# A minibinder against a Klebsiella GGDEF domain-containing protein

The target was a GGDEF domain-containing protein from Klebsiella quasipneumoniae.

Target sequence: MRWKKDRRLQFSLALFSGRRSHFKRINDKYGHFQGDLVIQYVAWVLQDQVRRDDIVARTGGEEFALLLPDVGQQQAQLIAERIRQAIITPGDVSSRVKLPESVTISIGLATTEEPKTVENELLNRADDALYQAKKAGRNCVVAWQKTSCTL

Starting binder sequence: MMTEEDAIAAIRAAAEEHGVDERAYVAARILFLLLFRRAGPGLLTADQVEDFVPNGKDPDFFDRVRRIIQRAVEALERRRRQ

Co-folded model of the target and the binder:
């Protein structure tokens, strides 16, 4: 029965918030702020990690959104954790972009199978998950969870 | 004053005008509403999407989504100027 119903569109939304680990410095000579370097670094890591249909958008300040079409919660968590690790383990990236400070990123994610009718819930859940990631100590991934039964 | 209902109507109208597939429409709708919430009244611009992270791996889907969002932003901007 259910196997013949419509195919639901699975969309996952991950919200990212960056954090610098030490004092902010102002560089007046170039008109650039050190926050701009962190933004460029995070954007570069995200671009390197996204897949064919994934969409990255900067939503303001040090906040980004990643939309994952056709991705369920478990896969979205794996993707988000890979991104988090890439951010804190700069490797070759740190040799190309000299960051003045260490960077971490907090991630809240949510998934829906009814994106056309519940987009407000998706956004609210992702925001709540991001808030919980920050509250839990930052530098982590939180997936929004129903409080219902799980096995 | 623009509401989330106005934003949703704008993105729906843009998607219908372009005749895009359901997947691109859904993606555009989610992202547009998110950007609308973050921008505050009258601050959402097309540059917020274009200045960000182009997906060079499959630009066709990304471009379809971005174009719908740009049309919706332009429609909201026209309403503000009136």
């Amino acid at each position: 029965m259910r196997w013949k119903k419509d195919r639901r569109l699975q969309f996952s939304l991950a919200l990212f918030s960056g954090r610098r680990s030490h004092f902010k410095r102002i560089n007046d000579k170039y008109g650039h702020f050190q926050g701009d370097l962190v933004i460029q670094y995070v954007a570069w890591v995200l671009q390197d990690q996204v897949r064919r249909d994934d969409i990255v958008a900067r939503t303001g300040g040090e906040e980004f959104a990643l939309l994952l079409p056709d991705v369920g919660q478990q896969q979205a968590q794996l993707i988000a954790e890979r991104i988090r690790q890439a951010i804190i383990t700069p490797g070759d990236v740190s040799s190309r972009v000299k960051l003045p400070e260490s960077v971490t990123i907090s991630i809240g994610l949510a998934t829906t199978e009814e994106p056309k009718t519940v987009e407000n819930e998706l956004l609210n859940r992702a925001d709540d998950a991001l808030y919980q990631a920050k509250k839990a100590g930052r530098n982590c991934v939180v997936a929004w969870q129903k409080t219902s039964c799980t096995l | 004053m623009m509401t989330e209902e106005d934003a949703i109507a704008a993105i729906r109208a843009a998607a219908e005008e372009h005749g895009v597939d359901e997947r691109a429409y859904v993606a555009a709708r989610i992202l547009f509403l998110l950007l609308f919430r973050r921008a505050g009244p009258g601050l959402l611009t097309a540059d917020q999407v274009e200045d960000f992270v182009p997906n060079g791996k499959d630009p066709d889907f990304f471009d379809r989504v971005r174009r719908i969002i740009q049309r919706a932003v332009e429609a909201l901007e026209r309403r503000r100027r009136q």

Every verdict on binding here came from a predicted score for the interface, and the structures, too, were computed rather than measured.

## Binder helices 2 and 4

Arg29Asn scored below the starting design, which remained the current lead. From helix 2 of the binder, Arg29 had formed a salt bridge with target Glu119 and a hydrogen bond to the backbone of target Lys116. The shorter, neutral asparagine still hydrogen-bonded to Glu119, but offered it no opposite charge and lost the backbone bond. Binder Arg12 picked up a salt bridge to the same glutamate, apparently without making up the difference. The position probably benefited from arginine's reach, its charge, or both.

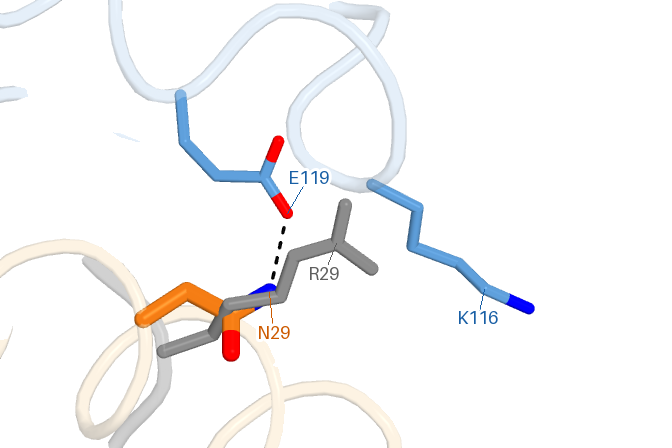
Arg29Asn beside target Lys116 and Glu119, with the old side chain in gray, the new one in orange and target residues in blue. The close-ups each come from a single predicted structure, whose polar contacts are dashed; a bond that most other predictions lack is treated as absent in the text.

With Glu4Ile/Ile30Ala/Lys57Pro, computed binding went down sharply. Binder Ile30, in helix 2, had rested against the hydrophobic target residues Phe11, Leu67 and Leu122, and alanine no longer reached Leu122. In the binder's loop, Pro57 lay against target Arg52 but could not donate the hydrogen bonds that lysine had made to the backbone of target Asp48 and Val50. Binder Ile4 settled against target Asn120, and the whole binder shifted. A less well filled hydrophobic patch was a plausible cause, although the substitutions were not separated.

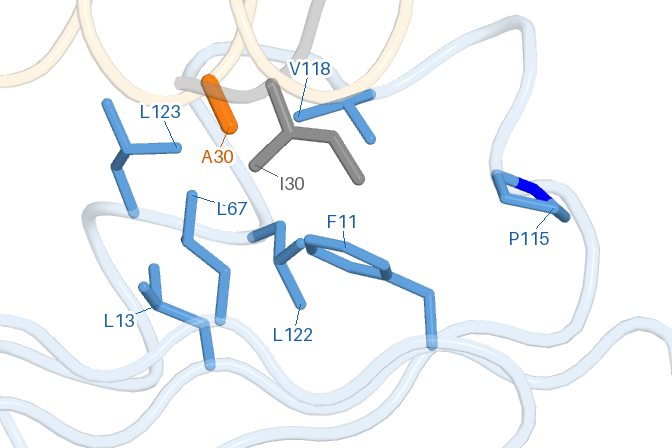
Ile30Ala among target residues including Phe11, Leu67 and Leu122.

Phe61Ser was inferior to the current lead by the score. The phenylalanine ring, projecting from binder helix 4, had covered target Asp53, Ile55 and Pro69, whereas serine only grazed Ile55. Binder Leu31 also lost its contact with that isoleucine. A small polar side chain probably left too much of this largely nonpolar surface uncovered.

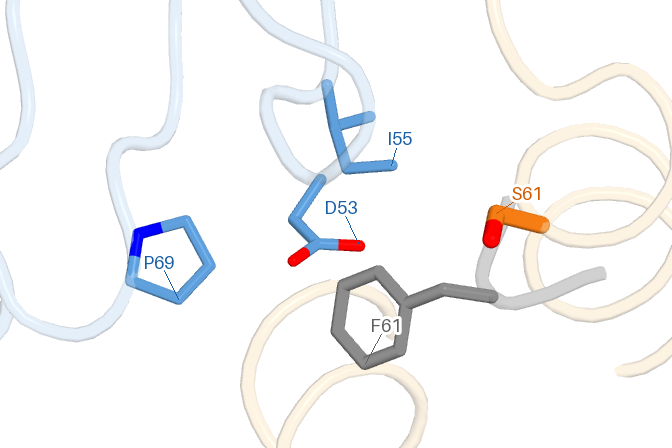
Phe61Ser with target Asp53, Ile55 and Pro69.

The mutant Glu22Arg/Phe62Tyr/Val65Phe scored about level with the current lead and was not carried forward. Reversing the charge at binder position 22 removed a salt bridge to target Lys116 while preserving contact with target Leu9. In helix 4, both new aromatic side chains stayed on target Ile55, and the tyrosine added hydrogen bonds to the backbone of target Asp54 and Val56. Gains and losses may have cancelled, or each may have mattered little.

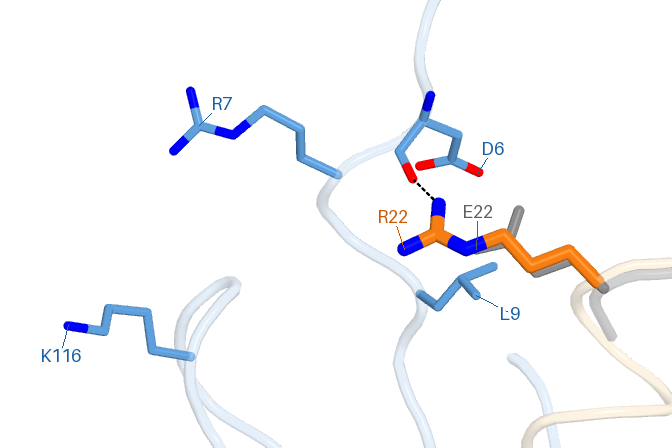
Glu22Arg near target Asp6, Arg7, Leu9 and Lys116.

## Binder helix 3 and its surroundings

Leu34Ala/Leu35Lys/Phe52Tyr had a strongly negative predicted effect. Binder Leu34 had spanned Leu15 and Thr59 on the target's strands and Leu123 on a target helix; alanine retained only Leu123. Binder Lys35 kept the contact with Thr59 and added a hydrogen bond to the backbone of target Arg58, while Tyr52, in binder helix 3, sat on target Ala57 as phenylalanine had. The lost packing at position 34 was the most visible defect, but a new charge beside a nonpolar patch, or the added hydroxyl, could also have contributed.

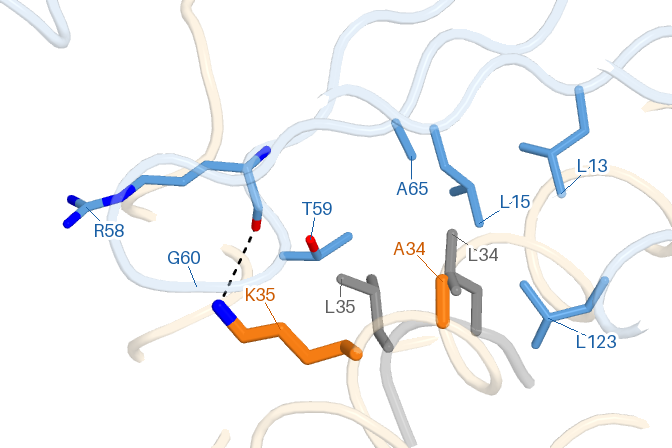
Leu34Ala and Leu35Lys with target residues including Leu15, Arg58, Thr59 and Leu123.

Glu4Leu/Phe52Met/Lys57Trp scored far below the current lead. Binder Met52 gave up the contact with target Ala57, although its backbone hydrogen-bonded to that of target Arg58. Binder Trp57 leaned on target Arg52 in place of lysine's bonds to the target backbone, and position 4 remained at the fringe of the interface. Elsewhere, the salt bridge to target Asp127 passed from binder Arg38 to Arg37. The contacts pointed toward positions 52 and 57 without distinguishing between them.

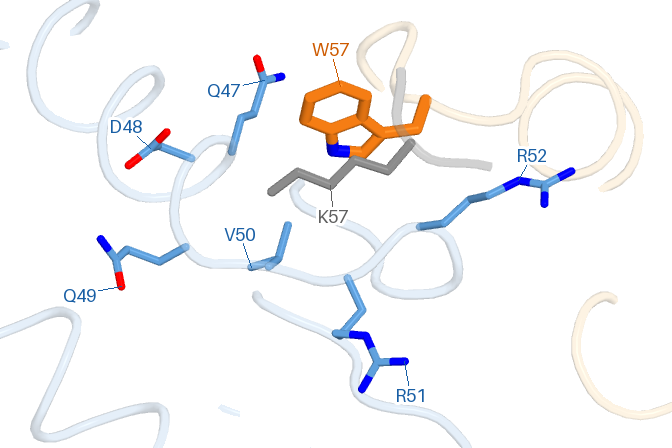
Lys57Trp alongside the target segment from Gln47 to Arg52.

Computed binding went down with Phe52Leu alone. Where the binder's aromatic ring had lain against target Ala57, leucine made only glancing contact with Ala57 and its neighbor Arg58. This mutant isolated position 52 and suggested that hydrophobicity was not sufficient there. A broad, flat ring may cover the surface around a small alanine better than a branched side chain can.

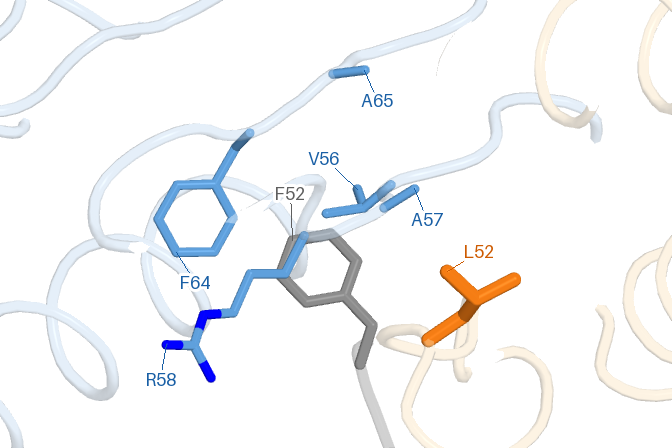
Phe52Leu with target Val56, Ala57, Arg58, Phe64 and Ala65.

## Helix 2 and the loop before helix 4

The predicted effect of Val26Ala/Arg37Thr/Val53Arg was roughly neutral, and the current lead stayed. Binder Val26 had touched target Leu9, Phe11, Pro115 and Lys116, of which alanine kept only Phe11. Binder Thr37 lost arginine's hydrogen bonds to target Asn120 and Asn124, and binder Arg53 found no lasting partner where valine had met target Gln47 and Val56. However, the binder moved, and its Gln48 and Glu50 formed backbone-to-backbone hydrogen bonds with target Arg58 and Val56, respectively. That pairing may have offset the losses, so the result did not show that the original side chains were idle.

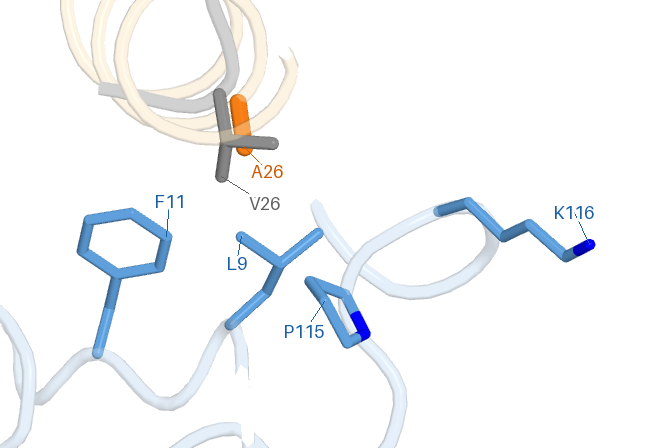
Val26Ala with target Leu9, Phe11, Pro115 and Lys116.

By the score, Arg37Trp/Pro54Ala/Asn55Leu was inferior. At binder position 37, tryptophan lay against target Leu123 and Asn124 without arginine's hydrogen bonds. In the binder's loop, Ala54 lost a backbone hydrogen bond to target Gln47. Binder Leu55 gave up asparagine's bonds to the backbone of target Arg51, Arg52 and Asp54, instead touching Gln47 and pairing its own backbone with target Val56. Trading polar contacts for nonpolar ones may have been costly, but no single substitution could be blamed.

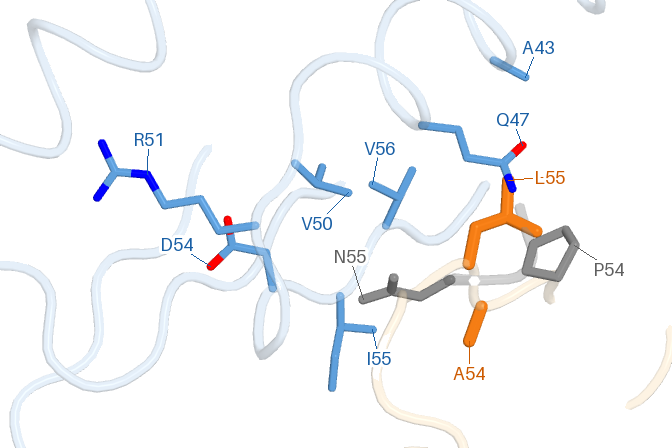
Asn55Leu and Pro54Ala near target residues including Gln47, Arg51, Asp54 and Val56.

Glu4Phe/Ile8Arg/Ala27Leu scored below the current lead. Yet every new side chain gained contacts. In binder helix 1, Phe4 met target Asn120 and Leu123, and Arg8 formed a salt bridge with target Glu119; in helix 2, Leu27 reached target Phe11, Ile55, Leu67 and Pro69. Meanwhile, binder Val26 lost target Phe11 and binder Ile30 lost target Leu122. The added bulk may have displaced neighbors that already fitted well.

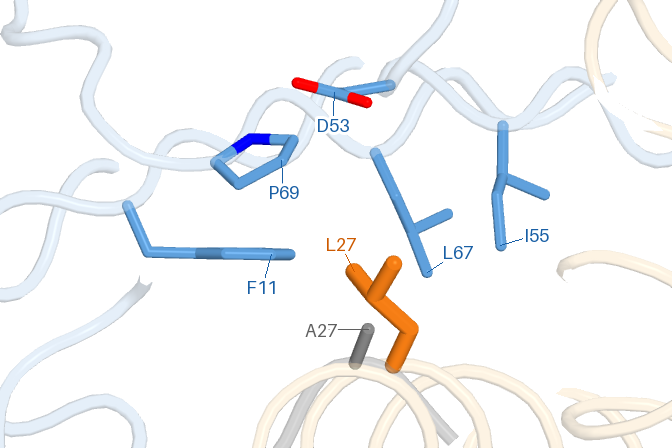
Ala27Leu facing target Phe11, Asp53, Ile55, Leu67 and Pro69.

With Pro59Ser, computed binding went up, and this mutant became the current lead. Proline in the binder's loop had made no persistent contact with the target. Serine lay against target Arg52, hydrogen-bonded to its backbone, and also hydrogen-bonded to target Asp53. A small hydroxyl side chain suits such a polar loop, and removing proline frees a backbone amide and relaxes the chain, so either effect could have helped. Other contacts adjusted as well: binder Phe52 gained a backbone bond with target Arg58, binder Val53 came onto target Ala57, and binder Glu22 lost its salt bridge to target Lys116.

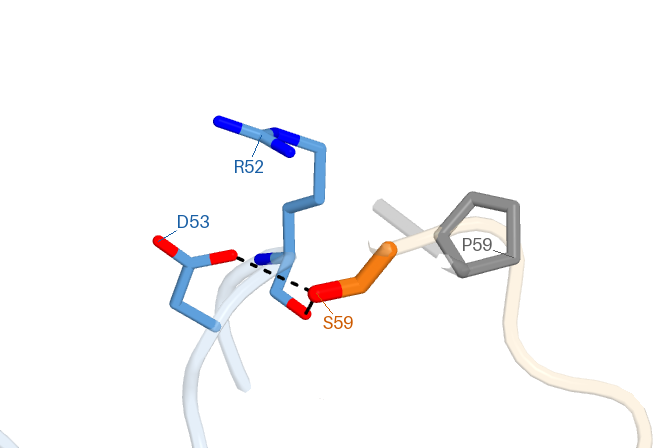
Pro59Ser beside target Arg52 and Asp53.

Val53Leu/Lys57Gln/Phe61Leu, added on top of Pro59Ser, was superior by the score and took over as the current lead. Binder Leu53 stayed on target Ala57, and binder Leu61 preserved the contacts with target Asp53, Ile55 and Pro69. Set beside Phe61Ser, this suggested that position 61 needed nonpolar bulk but not necessarily a ring. Binder Lys57, which by then bonded to the backbone of target Arg51 and Asp54, gave way to a glutamine bonded to the backbone of target Val56. Removing a positive charge near target Arg52 might have helped, but the credit belonged to the set as a whole.

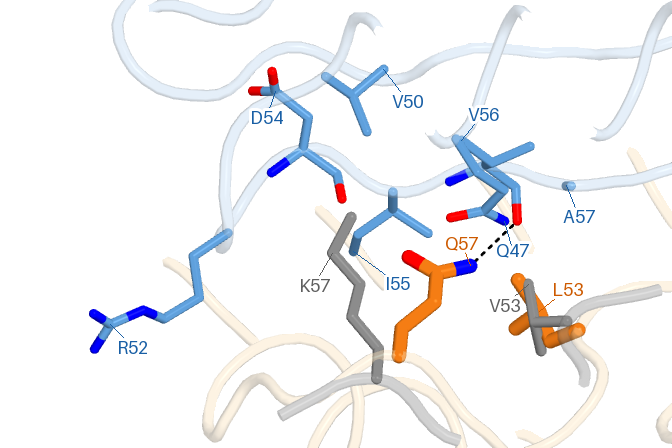
Lys57Gln and Val53Leu with target residues including Arg52, Asp54, Val56 and Ala57.

## The target helix around Asn120

Leu33Met left computed binding essentially unchanged and was not kept. In the current lead, Leu33 of binder helix 2 lay along target Glu119, Asn120 and Leu123. Methionine merely brushed Glu119 and Leu123, while binder Glu22 regained its salt bridge with target Lys116. Close packing on this partly polar stretch seemed to matter little, unless the restored bridge masked a loss.

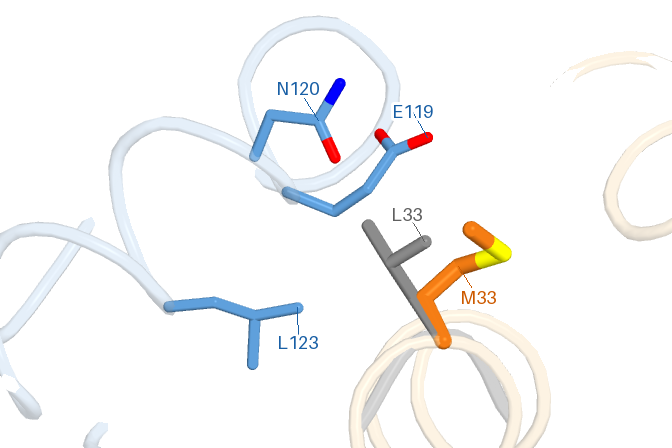
Leu33Met against target Glu119, Asn120 and Leu123.

Leu33Ile scored on a par with the current lead, so leucine stayed. Isoleucine, which branches closer to the backbone, retained only the contact with target Leu123, and binder Asp58 gained a salt bridge with target Arg52. Together with the methionine result, this suggested that binder position 33 tolerated nonpolar side chains of similar size and different shape.

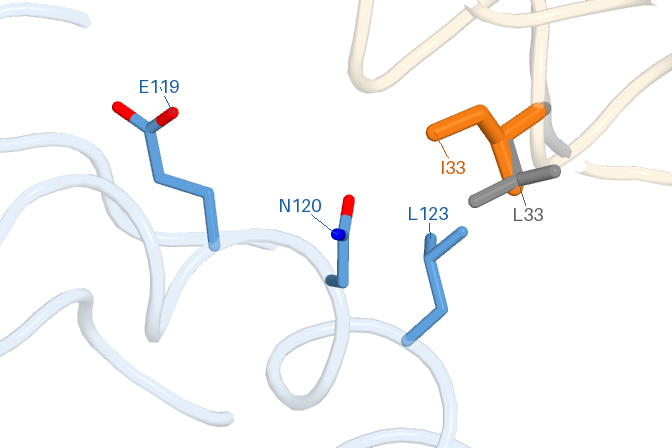
Leu33Ile with target Glu119, Asn120 and Leu123.

Glu4Gln had no appreciable predicted effect and was set aside. Glutamate in binder helix 1 had only skimmed target Asn120, whereas glutamine hydrogen-bonded to it. A bond at the edge of an interface often just replaces one to water, which may explain why this one brought no advantage.

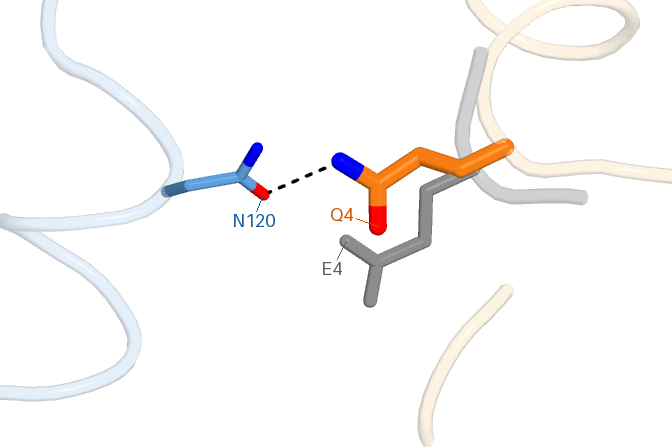
Glu4Gln next to target Asn120.

## The target's strands and the rim of the interface

For Leu34Trp/Phe52Ile/Asp58Glu, the predicted effect was negative. Binder Trp34 kept leucine's partners and extended to target Ala57, Arg58, Phe64 and Ala65. Binder Ile52 held the backbone bond with Arg58 but lost the ring's packing against target Ala57 and Thr59. In the loop, binder Glu58 gained a backbone hydrogen bond to target Arg52, while binder Gln57 lost its bond to target Val56. Given the Phe52Leu result, the missing ring was a likely contributor, although crowding by tryptophan could not be excluded.

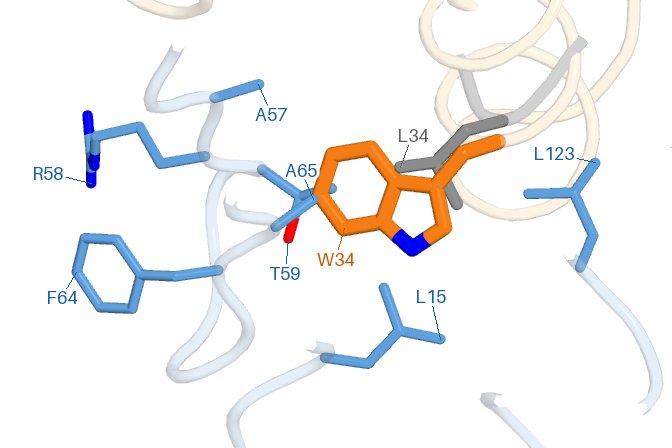
Leu34Trp among target residues including Leu15, Ala57, Thr59, Phe64 and Leu123.

Ala27Tyr/Ile30Met/Phe62Ile was far inferior by the score. Binder Tyr27 extended from target Phe11 to Ile55, Leu67 and Pro69; binder Met30 kept isoleucine's partners and added target Leu123; and binder Ile62 remained on target Ile55. The losses included the salt bridge from binder Arg23 to target Asp53 and the bond from binder Gln57 to target Val56. These contacts did not readily explain so large a drop. Crowding at position 27 would fit the earlier mutant containing Ala27Leu, but neither enlargement was tested alone.

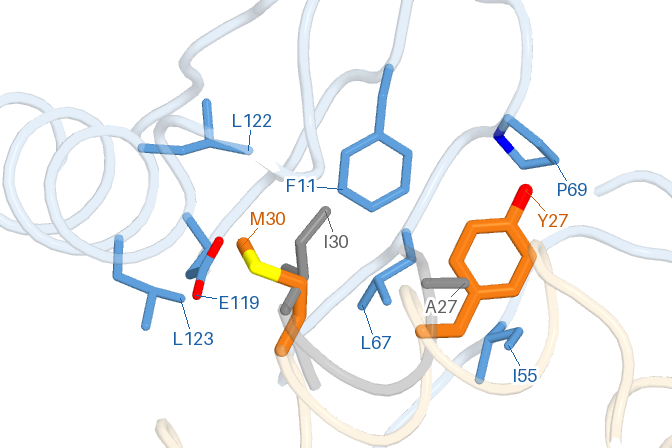
Ile30Met and Ala27Tyr with target residues including Phe11, Ile55, Leu67 and Leu122.

Glu4Met scored about the same as the current lead and did not replace it. Like glutamate, methionine scarcely reached target Asn120. Elsewhere, binder Arg38 lost its salt bridge to target Glu63, while binder Arg37 gained one to target Asp127. With acidic, amide and nonpolar side chains scoring alike, binder position 4 appeared to contribute little.

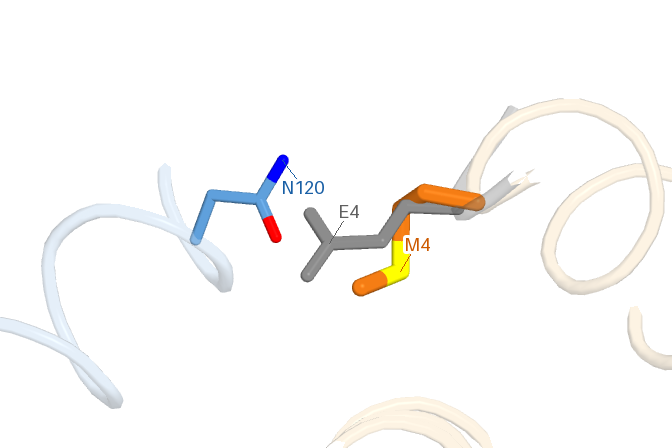
Glu4Met near target Asn120.

## The interface as a whole

The best design overall carried Val53Leu/Lys57Gln/Pro59Ser/Phe61Leu. It scored above the starting design, and its interface was predicted with confidence.

Final binder sequence: MMTEEDAIAAIRAAAEEHGVDERAYVAARILFLLLFRRAGPGLLTADQVEDFLPNGQDSDLFDRVRRIIQRAVEALERRRRQ

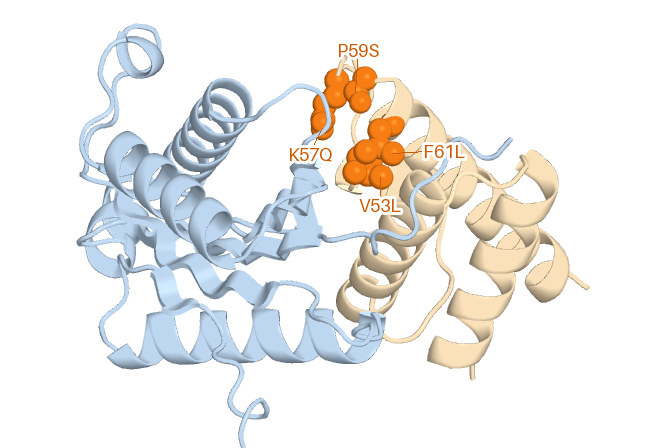
The whole final complex, with the target in pale blue, the binder in pale orange and the side chains that differ from the start as orange spheres.

The predictions favored a binder that laid medium-sized hydrophobic side chains from helix 2, namely Ile30, Leu31 and Leu34, across target Phe11, Leu15, Ile55, Leu67, Leu122 and Leu123. They also favored phenylalanine at binder position 52, over target Ala57, and a substantial nonpolar residue such as leucine or phenylalanine at position 61, over target Ile55 and Pro69.

Around that core, the predictions preferred binder Arg29 opposite target Glu119 and binder Ser59 beside target Arg52 and Asp53, each supported by a single-substitution comparison. Binder Gln57 and Leu53 were favored only as part of a group. Positions 4 and 33 tolerated the single substitutions tried, without predicted gain.

The changes to avoid, by these predictions, were asparagine at binder position 29, leucine at 52 and serine at 61. Combined mutants gave less certain warnings against enlarging Ala27, replacing Ile30 or Leu34, and putting proline or tryptophan at position 57. Extra contacts from bulky side chains did not by themselves raise computed binding; the favored design kept its hydrophobic core covered and offered hydrogen bonds to the polar target surface beside it.